# Substitutions in a minibinder against an HI0074 family protein

The target is a bacterial nucleotidyltransferase substrate binding protein of the HI0074 family.

Target sequence: MKSGKLENSLINLRKATDRFAEALQEAQSSIVMDATIQWFEFTYELMWKTLKIFLEDIHGIRAVSPRLVFKEAYALSIIEQEDIFLEMIQSRNLLSHTYNEEQAEQIYKKCPLYLSAINDLYQRISVS

Starting binder: NEVAEEIMAKVEERLAGYDPEDTSYFLSFAERFLRRYVKKGNMSAEEVEEMLDEIVDIYIDSIQ

Computed backbone of the complex, before any changes:
Amino acid sequence: MKSGKLENSLINLRKATDRFAEALQEAQSSIVMDATIQWFEFTYELMWKTLKIFLEDIHGIRAVSPRLVFKEAYALSIIEQEDIFLEMIQSRNLLSHTYNEEQAEQIYKKCPLYLSAINDLYQRISVS
Amino acid sequence: NEVAEEIMAKVEERLAGYDPEDTSYFLSFAERFLRRYVKKGNMSAEEVEEMLDEIVDIYIDSIQ
């Protein structure tokens, strides 16, 4: 049974994902890379928290960290490519510290893959 | 940095009515974003504030 909290979280994950996609459509520049990385961090946060709510509300599973959330989702076939989500954890952790332009570009280059994985996840949990 | 402090104060004011358990992530996010703005300065103050306003709107809706 989907709660009002899960439904609301899904709506806002969609909004964040749309903005992340818009940033990725812009020509690469230092400004666009910085904006895109911020949308990635925010979208990532909403994504794993939405998945946490989904696991609790729909499957009765309480997972309290991104790694546990993705592990459980993979075991349930909600996500197909666990390795991409584990990479997102690493990229998100790097963003918690000061990072240089080379590190920013490395994360930025992976953002299209991250967006695709988040969209796939969104589709699976929004119809369940 | 006076601009960054002003933007952060606006974010804090918008979140003041909510449970700290629900808002602590976003306060940390905003602080990191503004620290990067001060250090790098690639985005203008207007661009940073506009983006943070949009993100804060989405975040507040998400915790309702």
């Amino acid at each position: 049974m989907k709660s009002g909290k899960l439904e609301n979280s899904l709506i806002n994950l969609r909004k964040a994902t749309d903005r992340f996609a818009e940033a990725l459509q812009e020509a690469q520049s230092s400004i666009v890379m910085d904006a895109t990385i911020q949308w990635f961090e925010f979208t990532y946060e909403l994504m794993w928290k939405t998945l946490k709510i989904f696991l609790e509300d729909i499957h009765g599973i309480r997972a309290v960290s991104p790694r546990l959330v993705f592990k459980e989702a993979y075991a349930l076939s909600i996500i197909e490519q666990e390795d991409i989500f584990l990479e997102m954890i690493q990229s998100r952790n790097l963003l918690s510290h000061t990072y240089n332009e080379e590190q920013a570009e490395q994360i930025y280059k992976k953002c299209p893959l991250y967006l695709s994985a988040i969209n796939d996840l969104y589709q699976r949990i929004s119809v369940s | 940095n006076e601009v960054a402090e002003e933007i952060m104060a606006k974010v804090e004011e918008r979140l003041a009515g909510y449970d700290p358990e629900d808002t602590s992530y976003f306060l940390s996010f905003a602080e990191r974003f503004l620290r990067r703005y001060v250090k790098k300065g690639n985005m203008s103050a207007e661009e940073v504030e506009e983006m943070l306003d949009e993100i804060v709107d989405i975040y507040i809706d998400s915790i309702q």

All structures and binding effects here are computed and await experimental testing.

## Round 1: Y25K+M51Y+D61A

Given Y25K+M51Y+D61A, the variant is expected to bind far more weakly than the starting parent sequence. No reliable complex emerges. In the parent, Y25 rests on target E45, M51 lies across target A35, Q38 and W39, and D61 pairs with target K15. Alanine cannot keep that salt bridge, and a rigid tyrosine may not fit where methionine bends.

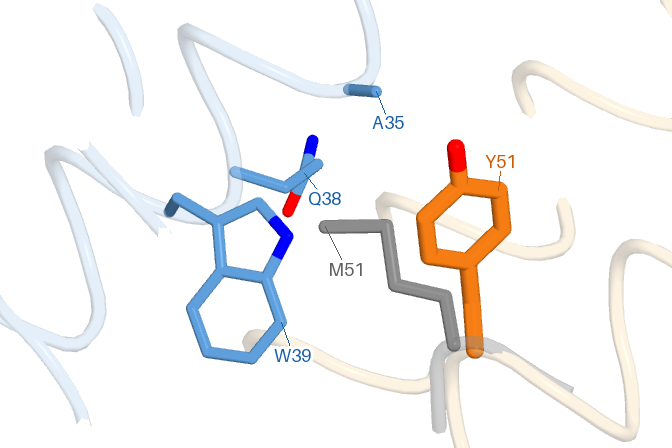
M51Y beside target A35, Q38 and W39, with the old side chain gray, the new one orange and target residues blue. Throughout, dashed lines are the polar contacts of just the one model drawn; some don't hold up in repeat predictions, and the text doesn't count them.

## Round 2: M51V+E54F+I63Y

For M51V+E54F+I63Y, the computed outcome is much looser binding, with no dependable pose. Phenylalanine cannot replace the salt bridge from binder E54 to target R19, and valine lacks methionine's reach along the same third helix. Binder I63 only grazes target N8 in the parent.

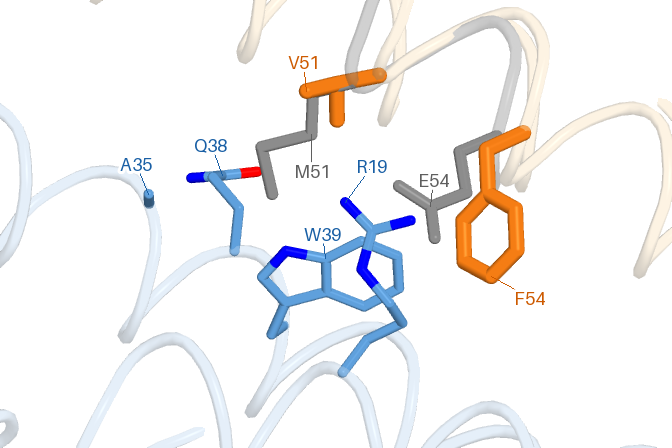
E54F and M51V with target R19, A35, Q38 and W39.

## Round 3: F26N+R32L+I58Q

F26N+R32L+I58Q greatly weakens predicted binding and leaves the placement uncertain. Binder R32 gives up the charge that pairs with target E41. Position 58, nestled among target N12, K15, W39 and F42, turns polar, which may suit those aromatic rings poorly. Binder F26 has no stable target contact to lose.

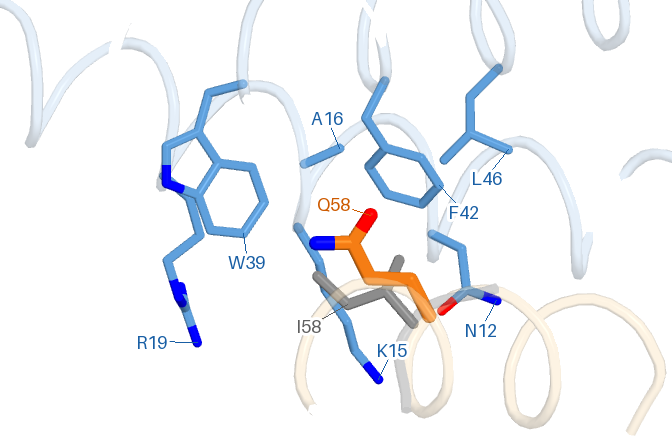
I58Q overlaid on the parent pose, near target N12, K15, W39 and F42.

## Round 4: N42I+I55N+I63V

The N42I+I55N+I63V variant is predicted to bind far worse, and its pose is unresolved. In the binder's loop, isoleucine cannot reproduce the side-chain hydrogen bonding available to N42 at target D34. Asparagine may be too short and polar to replace binder I55 against target W39 and F42. Position 63 is peripheral.

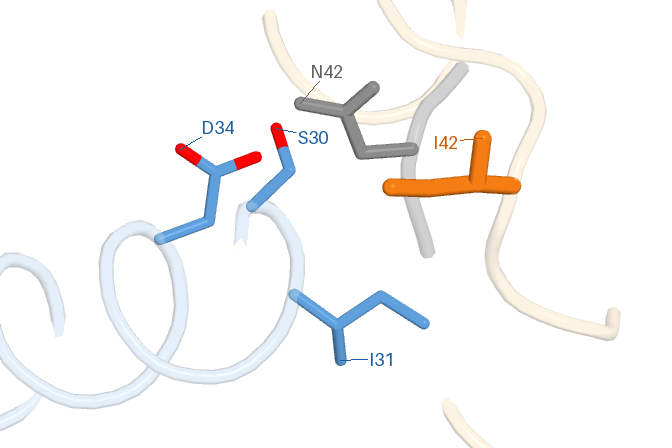
N42I with target S30, I31 and D34.

## Round 5: F29M+N42D+M43I

In short, F29M+N42D+M43I is predicted to bind more weakly than the parent. Binder M29 still covers target E41 and F42 and adds Q38, but lacks an aromatic face. Binder D42 loses the hydrogen bond to target D34, perhaps through charge repulsion, while binder residue 43 shifts from target A35 to I31. The parent stays.

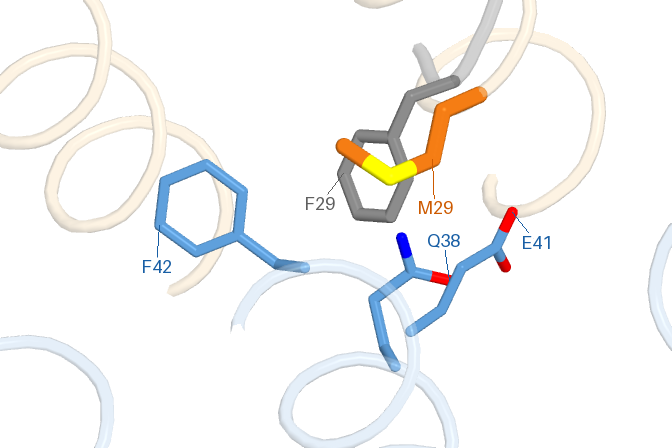
F29M with target Q38, E41 and F42.

## Round 6: F33R+N42T+S62F

With F33R+N42T+S62F, the variant is expected to surpass the parent sequence, and it is carried forward. Where binder S62 meets only target N12, phenylalanine also spans S9, L46 and K49, plausibly burying more nonpolar surface. Binder R33 stays on target Q38 and hydrogen-bonds to target Y99, while T42 barely reaches the target. Binder R36 also gains a salt bridge to target E101. No single substitution can be credited.

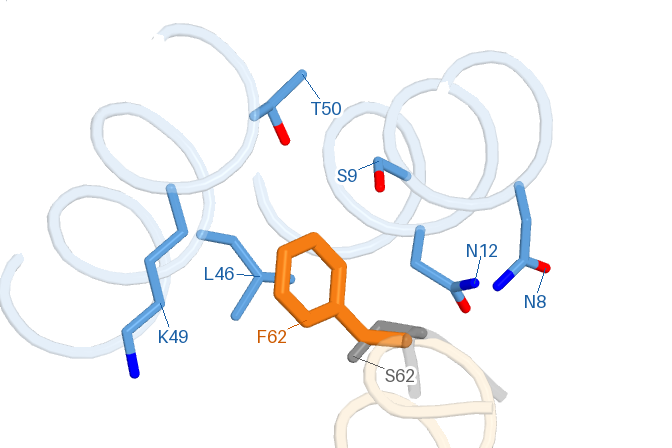
S62F with target S9, N12, L46 and K49.

## Round 7: Y37H+T42V+D61L

Y37H+T42V+D61L is modelled as a looser binder, so the parent stays. Binder V42 settles against target S30 and I31, and position 37 remains without steady contact. Binder L61 forfeits the salt bridge to target K15, and binder R36 loses its own to target E101. These losses may outweigh the added packing and a new pairing of binder R33 with target D34.

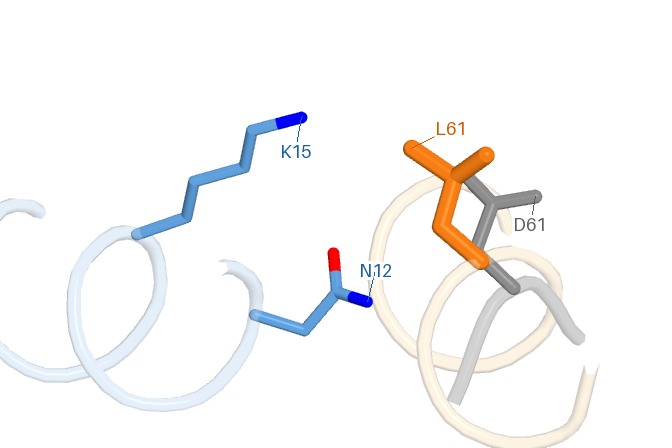
D61L with target N12 and K15.

## Round 8: Y25F+R32H+M43F

Y25F+R32H+M43F leaves predicted binding about unchanged and is not adopted. Binder F25 touches target F42 as well as E45, and F43 keeps methionine's contact with target I31. Binder H32 hydrogen-bonds to the backbone of target L95 and H97. It loses the salt bridge to target E41 but also ends the close approach of like charges at target R92, so these effects may cancel.

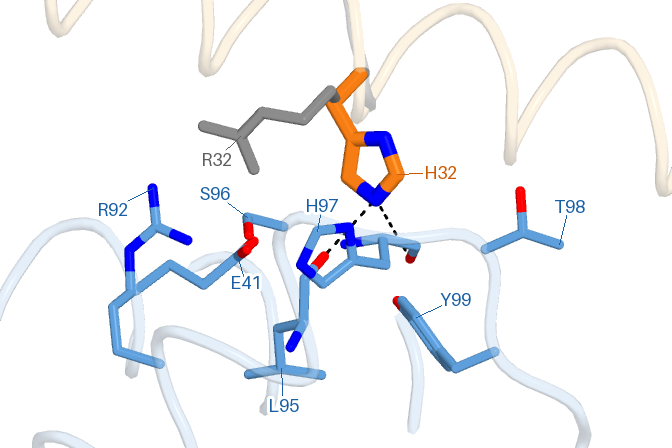
R32H with target E41, R92, L95, S96 and H97.

## Round 9: I58M+F62S

The I58M+F62S variant is predicted to bind much worse than the parent. Binder S62 retreats to target N12 alone, uncovering S9, L46 and K49, and binder M58 keeps target K15, W39 and F42 but loses N12. Binder Y59 also slips off target L46. Together with round 6, this suggests that a large ring suits position 62, although I58M may share the cost.

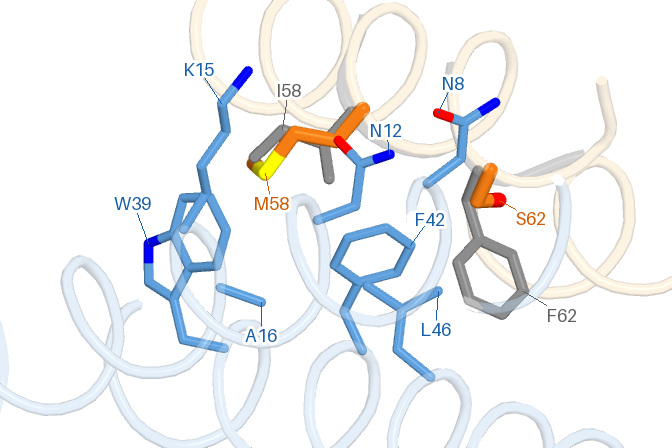
I58M and F62S with target N12, K15, W39, F42 and L46.

## Round 10: M51S+I63Y+Q64M

The prediction for M51S+I63Y+Q64M is much worse binding. Binder S51 trades packing on target A35 and Q38 for a hydrogen bond to Q38. Binder Y63 gains a hydrogen bond to target K49, M64 makes no lasting contact, and Y59 leaves target L46. The new polar contacts apparently do not repay the lost packing.

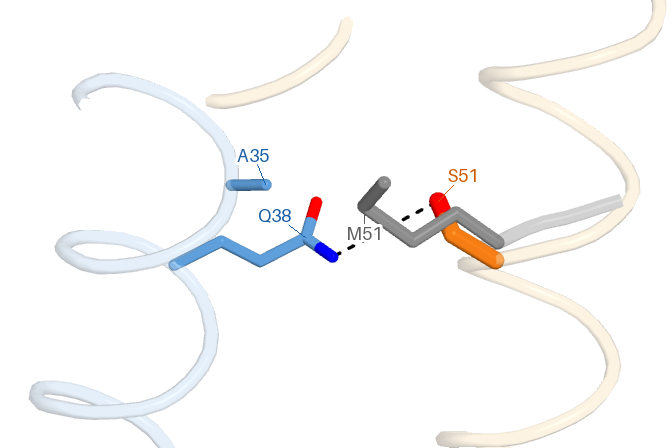
M51S with target A35 and Q38.

## Round 11: Y25W+I55Q

Given Y25W+I55Q, the variant is expected to outperform the parent sequence, which it replaces. Tyrosine at binder position 25 rests on target E45, whereas tryptophan also reaches target F42 and can donate a hydrogen bond to E45 from its ring NH. Binder Q55 preserves isoleucine's packing on target W39 and F42 and adds a hydrogen bond to Q38. Its extra length may explain why glutamine is accommodated when the asparagine variant of round 4 is not.

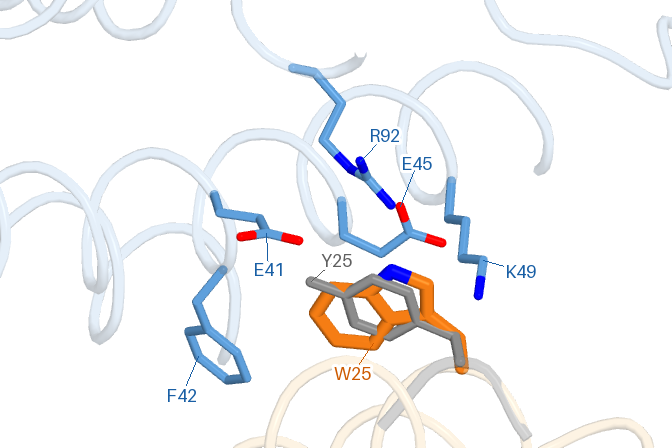
Y25W with target E41, F42 and E45.

## Round 12: W25Y+M43L+Q55M

W25Y+M43L+Q55M is computed to be on par with the parent, which is retained. Binder Y25 leaves target F42 and hydrogen-bonds to target E41 instead of E45. Binder L43 matches methionine on target I31 and D34. Binder M55 packs against target Q38, W39 and F42 without glutamine's hydrogen bond, suggesting that reach matters more here than polarity.

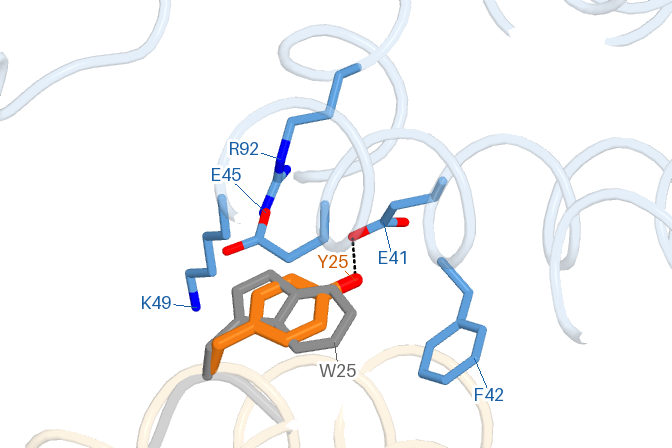
W25Y with target E41, F42 and E45.

## Round 13: E5D+R36I+K40R

E5D+R36I+K40R strengthens predicted binding and becomes the parent sequence. Binder residue 36 gives up salt bridges to target D34 and E101 and lies against target T98 and Y99. Binder R40 takes over both acids, where lysine pairs only with E101, and also packs on target Y99 and hydrogen-bonds to the N100 backbone. The two positions seem to divide the work, one nonpolar and one charged. Position 5 has no steady target contact.

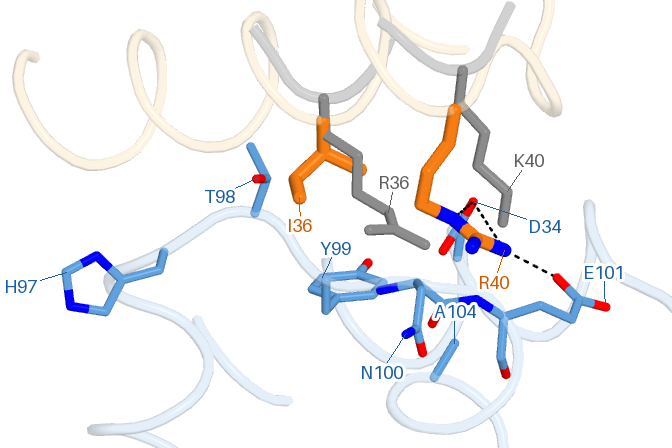
R36I and K40R with target D34, T98, Y99, N100 and E101.

## Round 14: R35Y+M43D+D61K

The R35Y+M43D+D61K variant is predicted to bind less tightly and is set aside. Binder D43 abandons methionine's packing on target D34 and A35, while K61 brings a positive charge close to target K15. Both changes could introduce repulsion. Binder Y35 loses arginine's faint contact with target T98, and binder I36 and K39 also come away from T98.

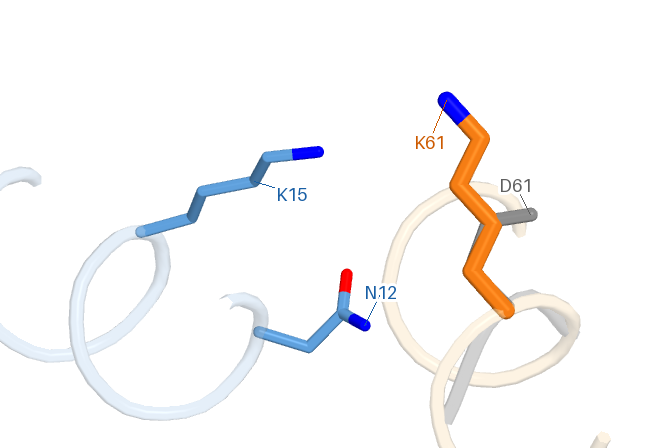
D61K with target N12 and K15.

## Round 15: E47L+Q55G+Q64H

In brief, E47L+Q55G+Q64H is expected to bind far worse, with no credible placement on the target. Binder E47 and Q64 only skim the target in the parent. Glycine removes the side chain that engages target Q38, W39 and F42 and may destabilize the binder's third helix, making Q55G the main suspect.

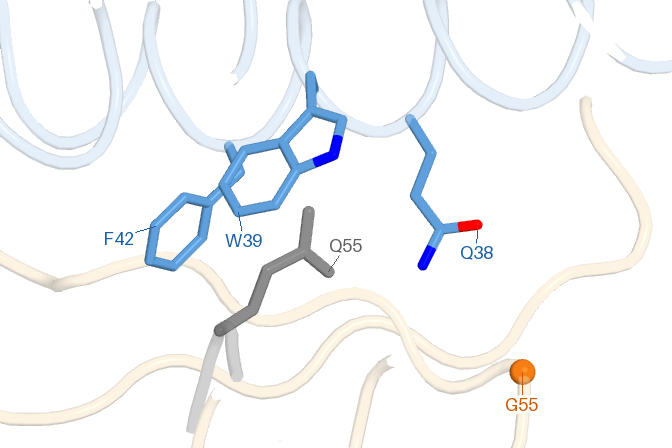
Q55G overlaid on the parent pose, with target Q38, W39 and F42.

## Round 16: F29L+I36T+Q55V

With F29L+I36T+Q55V, the variant is expected to fall far short of the parent. Binder L29 keeps target E41 but loses Q38 and F42, and binder T36 keeps target Y99 but loses T98. Binder V55 still meets target W39 and F42 without bonding to Q38. All three side chains shrink, probably thinning the interface despite new contacts from binder R35 and Y37.

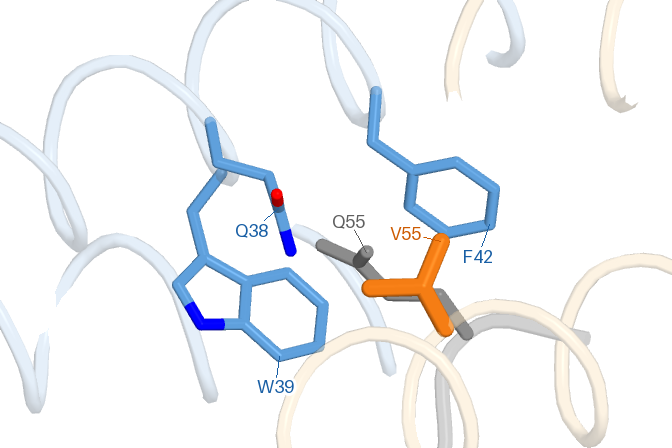
Q55V with target Q38, W39 and F42.

## Round 17: E54D+Y59Q

For E54D+Y59Q, the prediction is much looser binding and no trustworthy pose, so the parent stays. Aspartate keeps the charge of binder E54 but may be too short to reach target R19. Glutamine removes the ring of binder Y59, which packs on target F42 and L46 and hydrogen-bonds to K49.

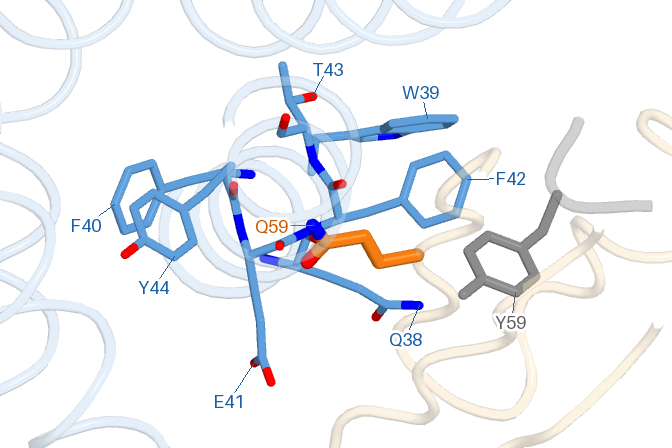
Y59Q overlaid on the parent pose, near target W39, E41 and F42.

## Final design and target preferences

The best design comes from round 13 and carries E5D+Y25W+F33R+R36I+K40R+N42T+I55Q+S62F. It has a confidently modelled interface and is predicted to bind far better than the start.

Final binder: NEVADEIMAKVEERLAGYDPEDTSWFLSFAERRLRIYVKRGTMSAEEVEEMLDEQVDIYIDFIQ

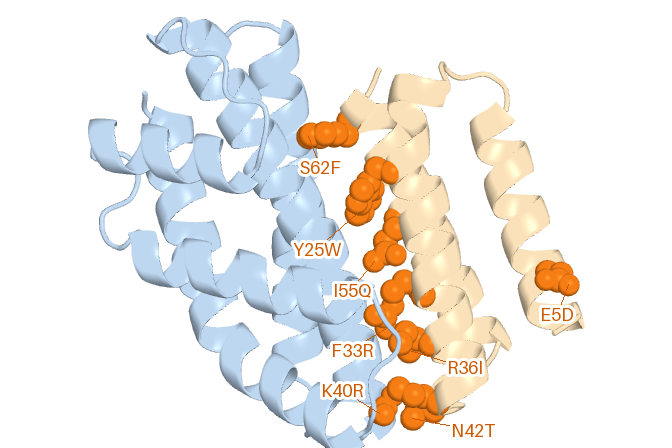
The final complex, with the target pale blue, the binder pale orange and side chains that differ from the start as orange spheres.

Because substitutions always come in groups, preferences at single positions are inferences. The predictions favor broad coverage of target W39, F42 and L46 by the binder's second and third helices. That means aromatics at binder positions 25, 29, 59 and 62, methionine at 51, isoleucine at 58, and glutamine or methionine at 55.

Around this core, they favor complementary charge: binder R40 between target D34 and E101, E54 opposite target R19, and R33 near target E41 and Y99. Isoleucine at binder position 36 suits target T98 and Y99 when R40 is present. Position 32 appears to accept arginine or histidine, and position 43 methionine, leucine or phenylalanine.

The predictions disfavor small side chains at binder positions 51, 55 and 62, loss of the rings at 29 and 59, acids at 42 or 43 near target D34, and replacement of D61, including by a positive charge beside target K15.